# Mutating a minibinder against MraZ

The target is the transcriptional regulator MraZ from Christiangramia forsetii.

Target sequence: MINLIGTYECKVDAKGRLMVPSALKKQLAPMMQDGFVIKRAVFQNCLELYPMEEWNVLMKRMNGLNRFKKKNNDFIRRFTAGVKTVEVDTNGRLLIPKDLVGFAGIEKEIVLSSAINIVEIWDKDKYEQTLEDSSDDFADLAEEVMGNDDFDGVS

Starting binder sequence: PTPEERARYAAENHQKLAEMVEAARRFDLDGFDRVLAQFLALPGSRDFKPQLMTILSDYVLAKLLVEN

Here is the predicted structure of the unmutated complex.
């Protein structure tokens, strides 16, 4: 399992193209050839960038869910909404698909935040707002997500 | 906190997040819950809320697989 470190600021151009910061590119280098998956986050208005190896592990797990249960199928739809493959080119550039730029509300300045085995892609203002908003109820929110019957279907 | 304490706290937070990802990958829900409680008690863990929320989506997937 890869273990990515760091939070980085960069900019996206009008077409949705960003330059991957050199320190992050260095950590991702062993996985560049296989490409990446980019998708909507389930619980946040940000994007998630998976190395293909990490995505394949996740997809293998999702194939184990009983798709005849409505809640499992609904979760899979939410989890895979807007999923697309992207590559980082030889110059270190990545193009964010237009619909995902819209979902994340990305304007110009972005934050690339390492979440261990994946990278989050945030609009900078939304990233900072999320940190400010969490100061009083962070623990309660995390427990609510873990105990939410809408996602579990059983408990 | 001193700069040295902040660096230590950040390393501890990173380590606990990594442990949670690994627990979810193993379908170890009890292990995940235990590490989450430890993480929430760490100084500076609130700075890692975005990372935790991403990891919680892996937890939900693992929980659905175990319970179904």
């Amino acid at each position: 399992m890869i273990n990515l470190i760091g939070t980085y600021e960069c900019k996206v151009d009008a077409k949705g193209r960003l330059m991957v910061p050199s320190a992050l590119k260095k950590q991702l280098a062993p996985m560049m050839q296989d490409g990446f998956v980019i998708k909507r986050a389930v619980f946040q208005n940000c994007l998630e960038l998976y190395p293909m190896e990490e995505w394949n592990v996740l997809m293998k797990r999702m194939n184990g869910l009983n798709r005849f249960k409505k809640k499992n199928n609904d979760f899979i739809r939410r989890f895979t909404a807007g999923v697309k493959t992207v590559e980082v080119d030889t110059n270190g550039r990545l193009l964010i698909p237009k619909d995902l730029v819209g979902f994340a509300g990305i304007e110009k300045e972005i934050v690339l935040s390492s979440a261990i085995n994946i990278v989050e892609i945030w609009d900078k203002d939304k990233y900072e707002q999320t940190l400010e908003d969490s100061s009083d109820d962070f623990a309660d929110l995390a427990e609510e997500v873990m105990g939410n019957d809408d996602f579990d279907g059983v408990s | 906190p001193t700069p040295e304490e902040r660096a230590r706290y950040a390393a501890e937070n990173h380590q606990k997040l990594a442990e949670m990802v690994e627990a979810a990958r193993r379908f170890d829900l009890d292990g995940f819950d235990r590490v989450l409680a430890q993480f929430l008690a760490l100084p500076g863990s609130r700075d890692f809320k975005p990372q935790l929320m991403t990891i919680l989506s892996d937890y939900v997937l693992a929980k659905l697989l175990v319970e179904n």

None of these binders has been made or tested; all structures and binding effects are computed predictions.

## Step 1: K49R

The starting design is our initial reference. In its third helix, K49 rests against target T130, S134 and F138. Does K49R bring about stronger predicted binding?

Result: No; modelled binding matches the reference, which stays.

Arginine forms a salt bridge with target D137 but leaves T130, and a few contacts lapse elsewhere. The gain and losses may cancel.

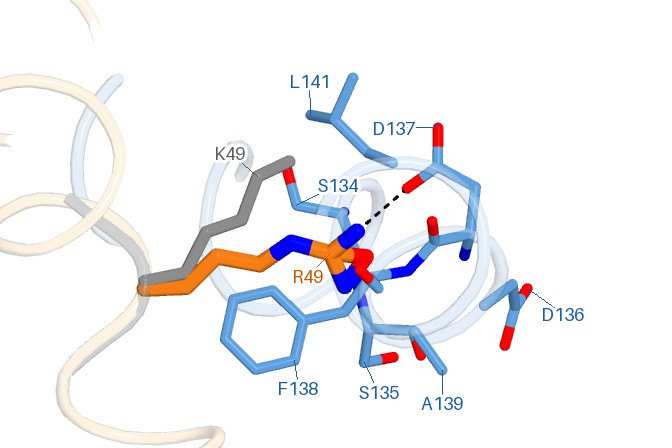
K49R near target S134, D137 and F138, with the old side chain gray, the new one orange and target residues blue. Throughout, dashed lines are the polar contacts of just the one model drawn; a bond that most other predictions lack is treated as absent in the text.

## Step 2: P50E/L56V

In the third helix, binder P50 nestles against target W122, Y127 and L131, and its backbone hydrogen-bonds to Q44. Binder L56 touches target A142, V145 and M146. Is P50E/L56V a predicted improvement or regression?

Result: A large regression in predicted binding.

The variant cannot be placed reliably on the target. A charge among nonpolar groups or a shortened hydrophobic side chain could be responsible.

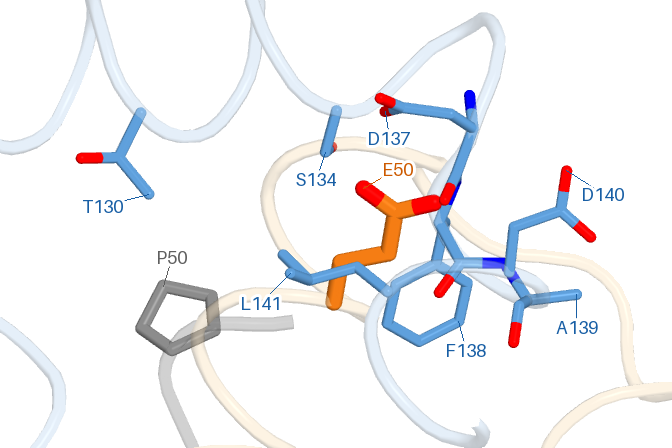
P50E overlaid on the reference pose, with target T130, S134, D137 and F138.

## Step 3: P50L/L61E

Binder P50 again starts from its aromatic niche, while L61, farther along the helix, meets target M62, L65 and F75. Is P50L/L61E predicted to bind better, worse or the same?

Result: Much worse, as modelled.

Again no dependable arrangement emerges. Leucine may fit poorly in proline's place, and glutamate would bring charge to a greasy patch, but the two effects cannot be separated.

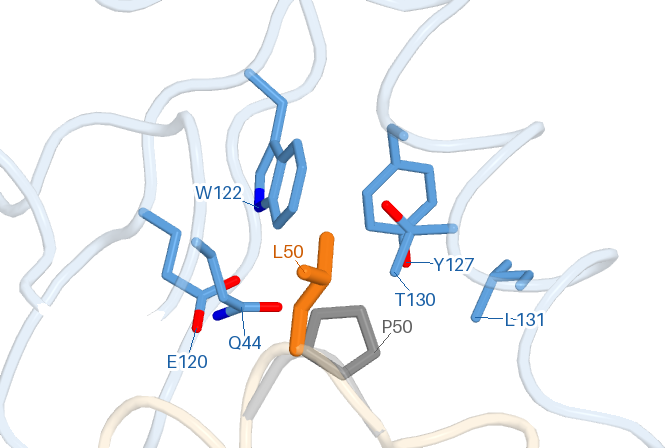
P50L overlaid on the reference pose, near target W122, Y127 and L131.

## Step 4: L52I

Binder L52, also in the third helix, leans on target F138. Any predicted binding penalty from L52I?

Result: None is predicted, and no bonus either, so the reference stands.

Isoleucine still touches F138. Either isomer seems to supply enough hydrocarbon for that ring.

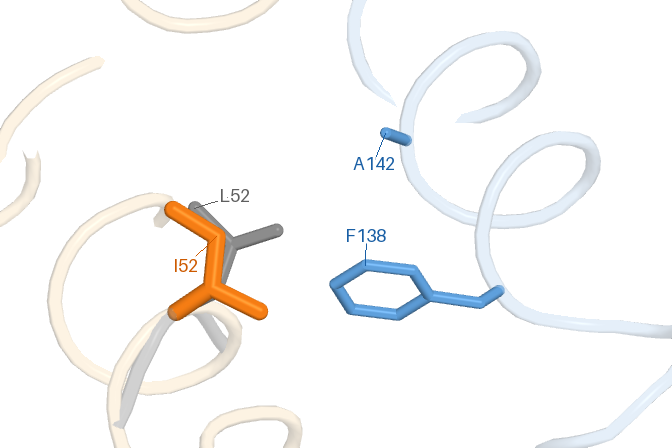
L52I beside target F138 and A142.

## Step 5: P50E

Now only binder P50 changes, where it meets target W122, Y127 and L131. Does predicted binding get worse or better with P50E?

Result: Far worse, most likely.

Glutamate hydrogen-bonds to target S113 and Y127, but loses L131 and sits close to the negative E120. Repulsion and the cost of burying a charge probably outweigh the new bonds. This mutation alone could account for step 2, leaving the effect of L56V unknown.

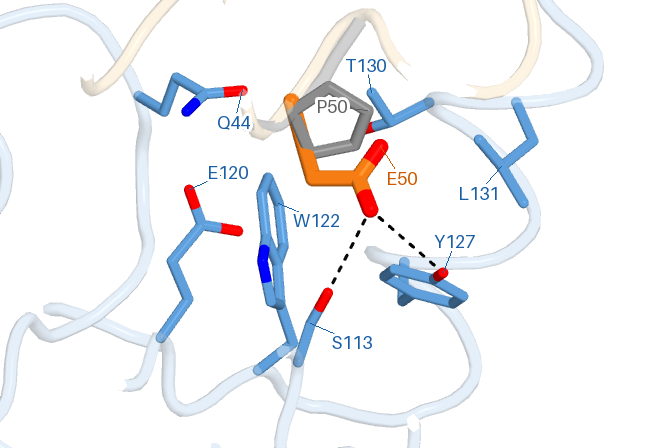
P50E among target S113, E120, W122, Y127 and L131.

## Step 6: A24F

In the binder's first helix, A24 only grazes target R61. Does A24F make this a weaker binder in the model?

Result: Yes, it is predicted to be weaker.

The ring reaches target L58 and R61, but binder L40 loses target A139 and binder L56 loses target A142. The added bulk may shift how the helices sit.

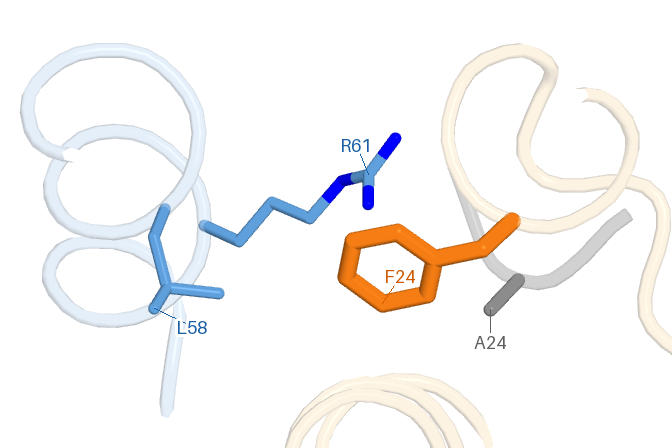
A24F next to target L58 and R61.

## Step 7: R25E

Binder R25, in the first helix, touches target M1, forms a salt bridge with E54 and makes a backbone hydrogen bond to R61. Does R25E bring about stronger predicted binding?

Result: Yes, the computed binding is stronger, and R25E enters the reference.

Glutamate lies against target R61, but trades the salt bridge for a like-charge approach to E54, so local contacts do not readily explain the gain. New contacts elsewhere may help: binder F32 with target M146, binder S57 with target F79, and a salt bridge from binder E67 to target K71.

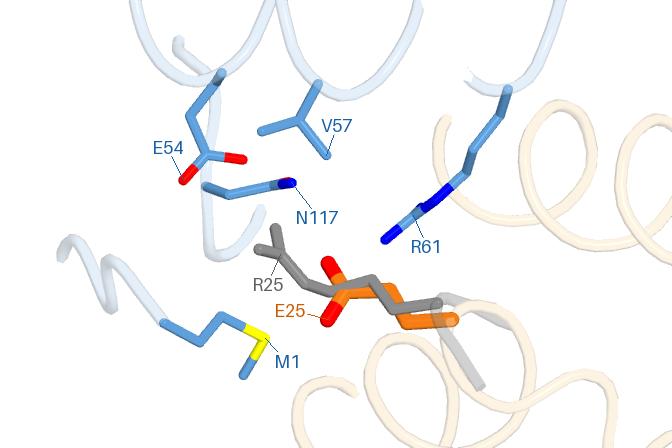
R25E with target M1, E54 and R61.

## Step 8: N13S/D58F

Binder N13, in the first helix, has no lasting target contact, and D58, in the third, just brushes target L58. Is N13S/D58F a predicted improvement or regression?

Result: An improvement in predicted binding. Both mutations join R25E in the reference.

Serine likewise makes no lasting contact, while phenylalanine settles against target Y50, L58 and I118. Replacing a charge with a ring at this hydrophobic patch is a plausible explanation, though neither mutation is tried alone.

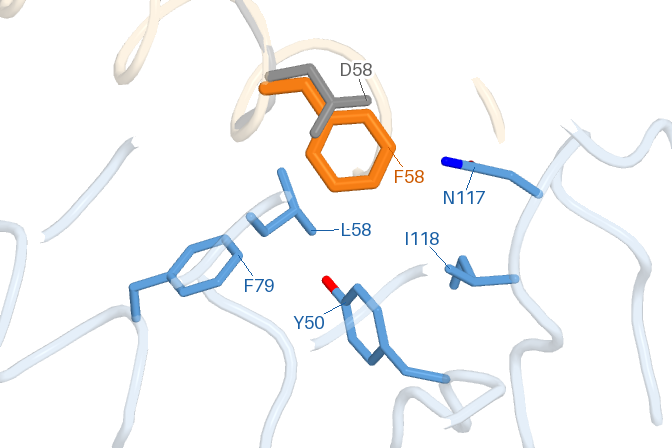
D58F among target Y50, L58 and I118.

## Step 9: Q51M

In the third helix, binder Q51 hydrogen-bonds to target S113 and the S114 backbone, and touches A115. Is Q51M predicted to bind better, worse or the same?

Result: Worse, by the prediction.

Methionine touches target A115 and I116 but gives up the hydrogen bonds, and binder H14 loses its hold on target N3. This strand seems to favor a polar partner.

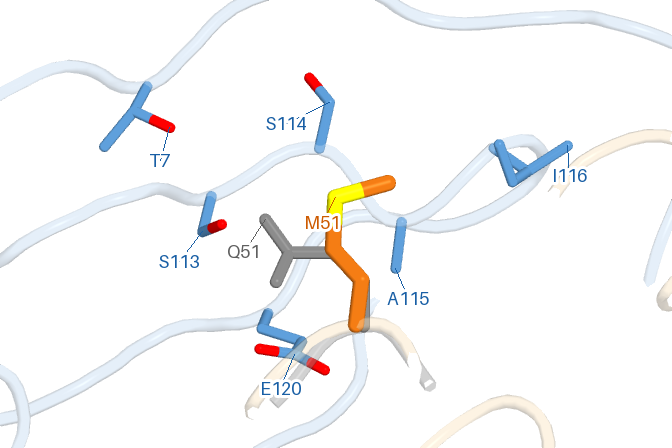
Q51M beside target S113, S114, A115 and I116.

## Step 10: F58Y/L64H

Binder F58 sits against target Y50, L58 and I118, while L64, late in the same helix, touches target K71 and F75. Any predicted binding penalty from F58Y/L64H?

Result: Yes, the model gives a penalty.

Tyrosine hydrogen-bonds to target N117 and reaches F79, but leaves L58 and I118. Histidine keeps target F75 and hydrogen-bonds to N73 and D149, while binder K63 loses its salt bridge to D149. The new polar bonds may not repay what is displaced.

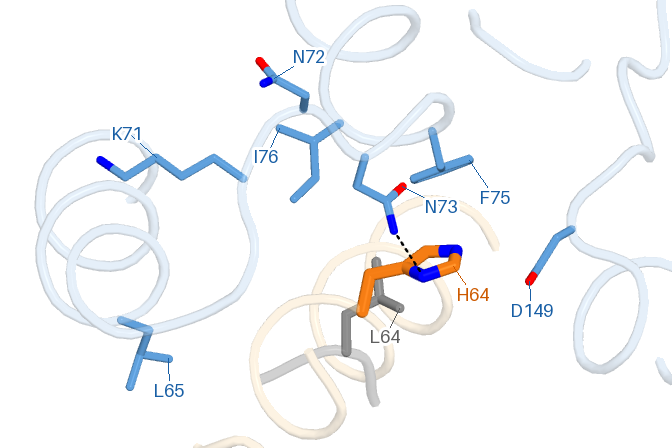
L64H near target K71, N73, F75 and D149.

## Step 11: R46Y/E67S

Early in the third helix, binder R46 hydrogen-bonds to the backbone of target S134 and S135 and touches F138. At the far end, binder E67 pairs with target K71 but lies near the negative D149. Does predicted binding get worse or better with R46Y/E67S?

Result: Most likely neither, and the reference is kept.

Tyrosine retains target F138 and hydrogen-bonds to the backbone of T130, L131 and D133. Serine sheds both the salt bridge and the repulsion. Each may be an even trade.

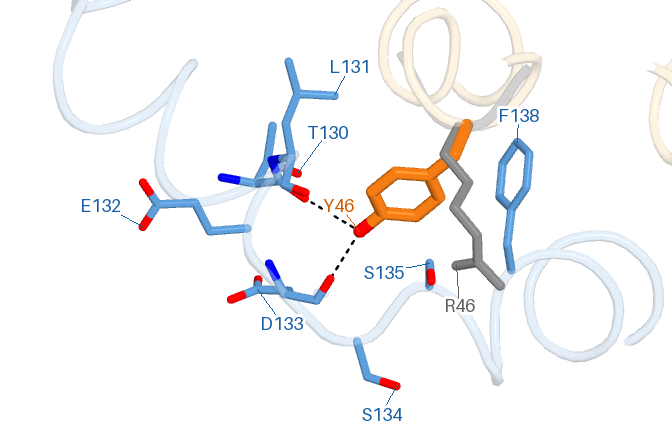
R46Y along target T130, L131, D133, S134, S135 and F138.

## Step 12: Q51L/T54K

Binder Q51 hydrogen-bonds to target S113 and S114. A turn later, binder T54 fits against target A115 and I118 and hydrogen-bonds to E120. Does Q51L/T54K make this a weaker binder in the model?

Result: Yes, it is predicted to be far weaker.

The variant has no reliable placement. Leucine cannot replace glutamine's hydrogen bonds, and lysine may be too long for threonine's space, even with acidic partners nearby. Either could contribute.

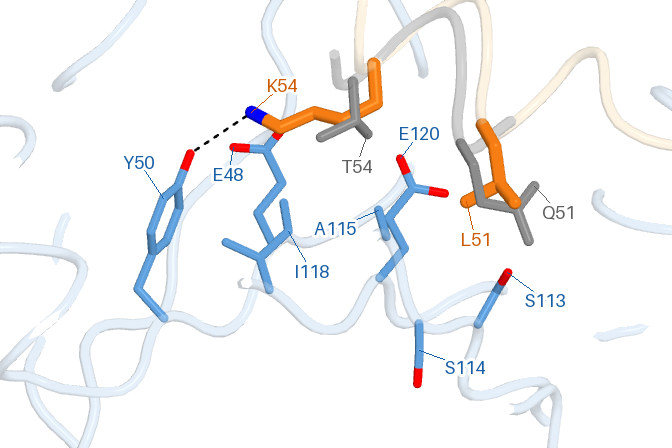
Q51L and T54K with target E48, S113, S114, A115, I118 and E120.

## Step 13: D47M

Binder D47, early in the third helix, only skims target Y127 and L131. Does D47M bring about stronger predicted binding?

Result: No; computed binding is level with the reference, which stays.

Methionine remains just as peripheral. A hydrophobic side chain presumably gains little without a surface to bury itself against.

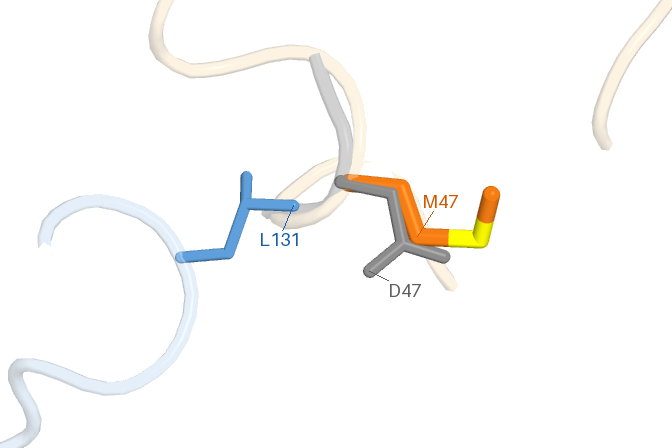
D47M near target L131.

## Step 14: S45G/T54L

In the third helix, binder S45 scarcely reaches target F138, while T54 touches target A115 and I118 and hydrogen-bonds to E120. Is S45G/T54L a predicted improvement or regression?

Result: A regression in modelled binding.

Glycine stays marginal. Leucine keeps target I118, but loses A115 and presses against the acidic E48 and E120 without a hydrogen bond. That mismatch may be the cost, although glycine could also loosen the helix.

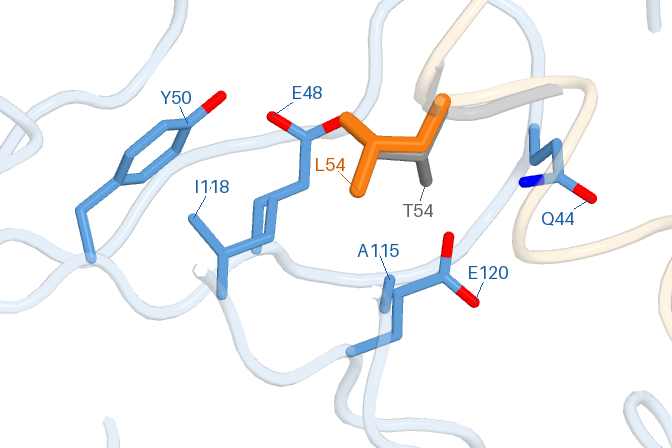
T54L among target E48, A115, I118 and E120.

## Step 15: T54W

This time binder T54, with its hydrogen bond to target E120, changes alone. Is T54W predicted to bind better, worse or the same?

Result: Far worse, according to the model.

Tryptophan touches target E48, A115 and I118 and hydrogen-bonds to Y50 instead of E120. Binder S57, F58 and L61 lose target V42, Y50 and L65, respectively. Together with the lysine and leucine variants, this suggests a tight site suited to a small hydroxyl side chain.

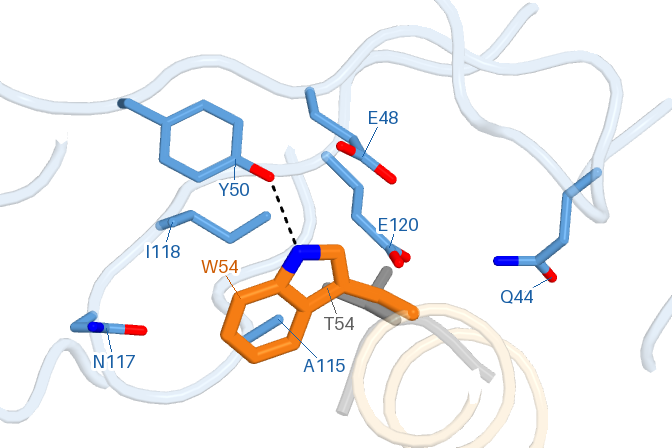
T54W with target E48, Y50, A115, I118 and E120.

## Step 16: F58Y/E67D

Binder F58 contacts target Y50, L58 and I118, and binder E67 lies between target K71 and D149. Any predicted binding penalty from F58Y/E67D?

Result: No penalty is expected, nor any bonus, so neither mutation is kept.

Tyrosine holds target L58 and hydrogen-bonds to N117, leaving Y50 and I118. Aspartate loses both charge interactions. Since tyrosine seems tolerated here, L64H becomes the likelier cause in step 10, though it is never isolated.

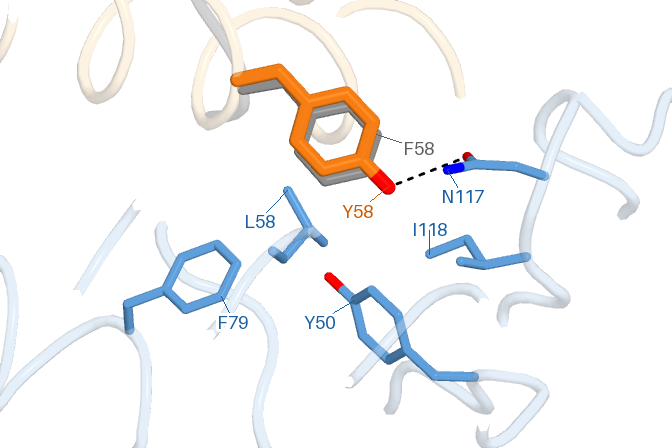
F58Y near target Y50, L58, N117 and I118.

## Step 17: F32M/K63L

Binder F32, in the second helix, rests on target M146. Binder K63, in the third, hydrogen-bonds to the M146 backbone and forms a salt bridge with target D149. Does predicted binding get worse or better with F32M/K63L?

Result: Much worse, most likely.

Methionine hardly reaches M146, and leucine makes no lasting target contact. Both loosen the grip on the target's C-terminal region, so they may share the blame.

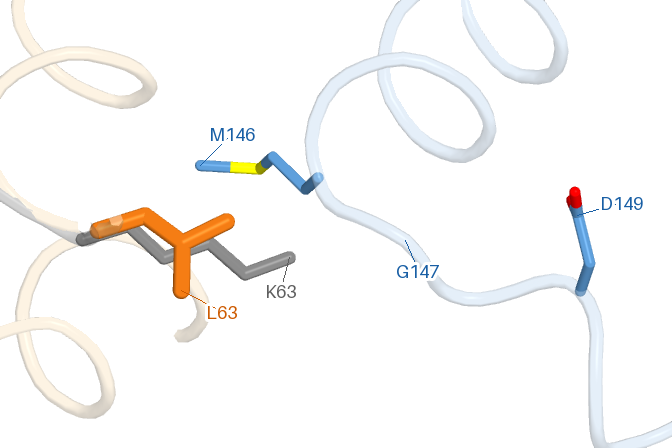
K63L beside target M146, G147 and D149.

## What the predictions favor

The best design is the reference from step 8, N13S/R25E/D58F, which has a confidently modelled interface and is predicted to bind better than the start.

Final binder sequence: PTPEERARYAAESHQKLAEMVEAAERFDLDGFDRVLAQFLALPGSRDFKPQLMTILSFYVLAKLLVEN

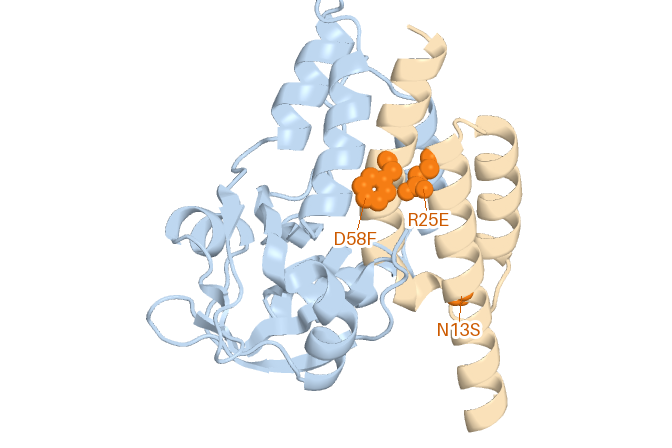
The final complex, with the target pale blue, the binder pale orange and the side chains that differ from the start as orange spheres.

The binder's third helix carries most of the interface. The predictions favor proline at 50 against target W122 and Y127, glutamine at 51 for target S113 and S114, and a small threonine at 54 for target E120. Position 58 appears to suit an aromatic ring near target L58. Evidence from paired mutations also supports keeping binder L61 and L64 against target F75, and binder F32 and K63 around target M146 and D149.

In the first helix, glutamate is favored over arginine at 25, for unclear reasons, while the unvaried H14, L17, A18 and V21 gather around target I116. Binder positions 47, 49 and 52 tolerate the substitutions tried, as 46 and 67 appear to.

The predictions argue against negative charge at binder position 50, bulk at 24 or 54, and a nonpolar side chain at 51. Above all, they favor side chains that match their target neighbors without dislodging the contacts around them.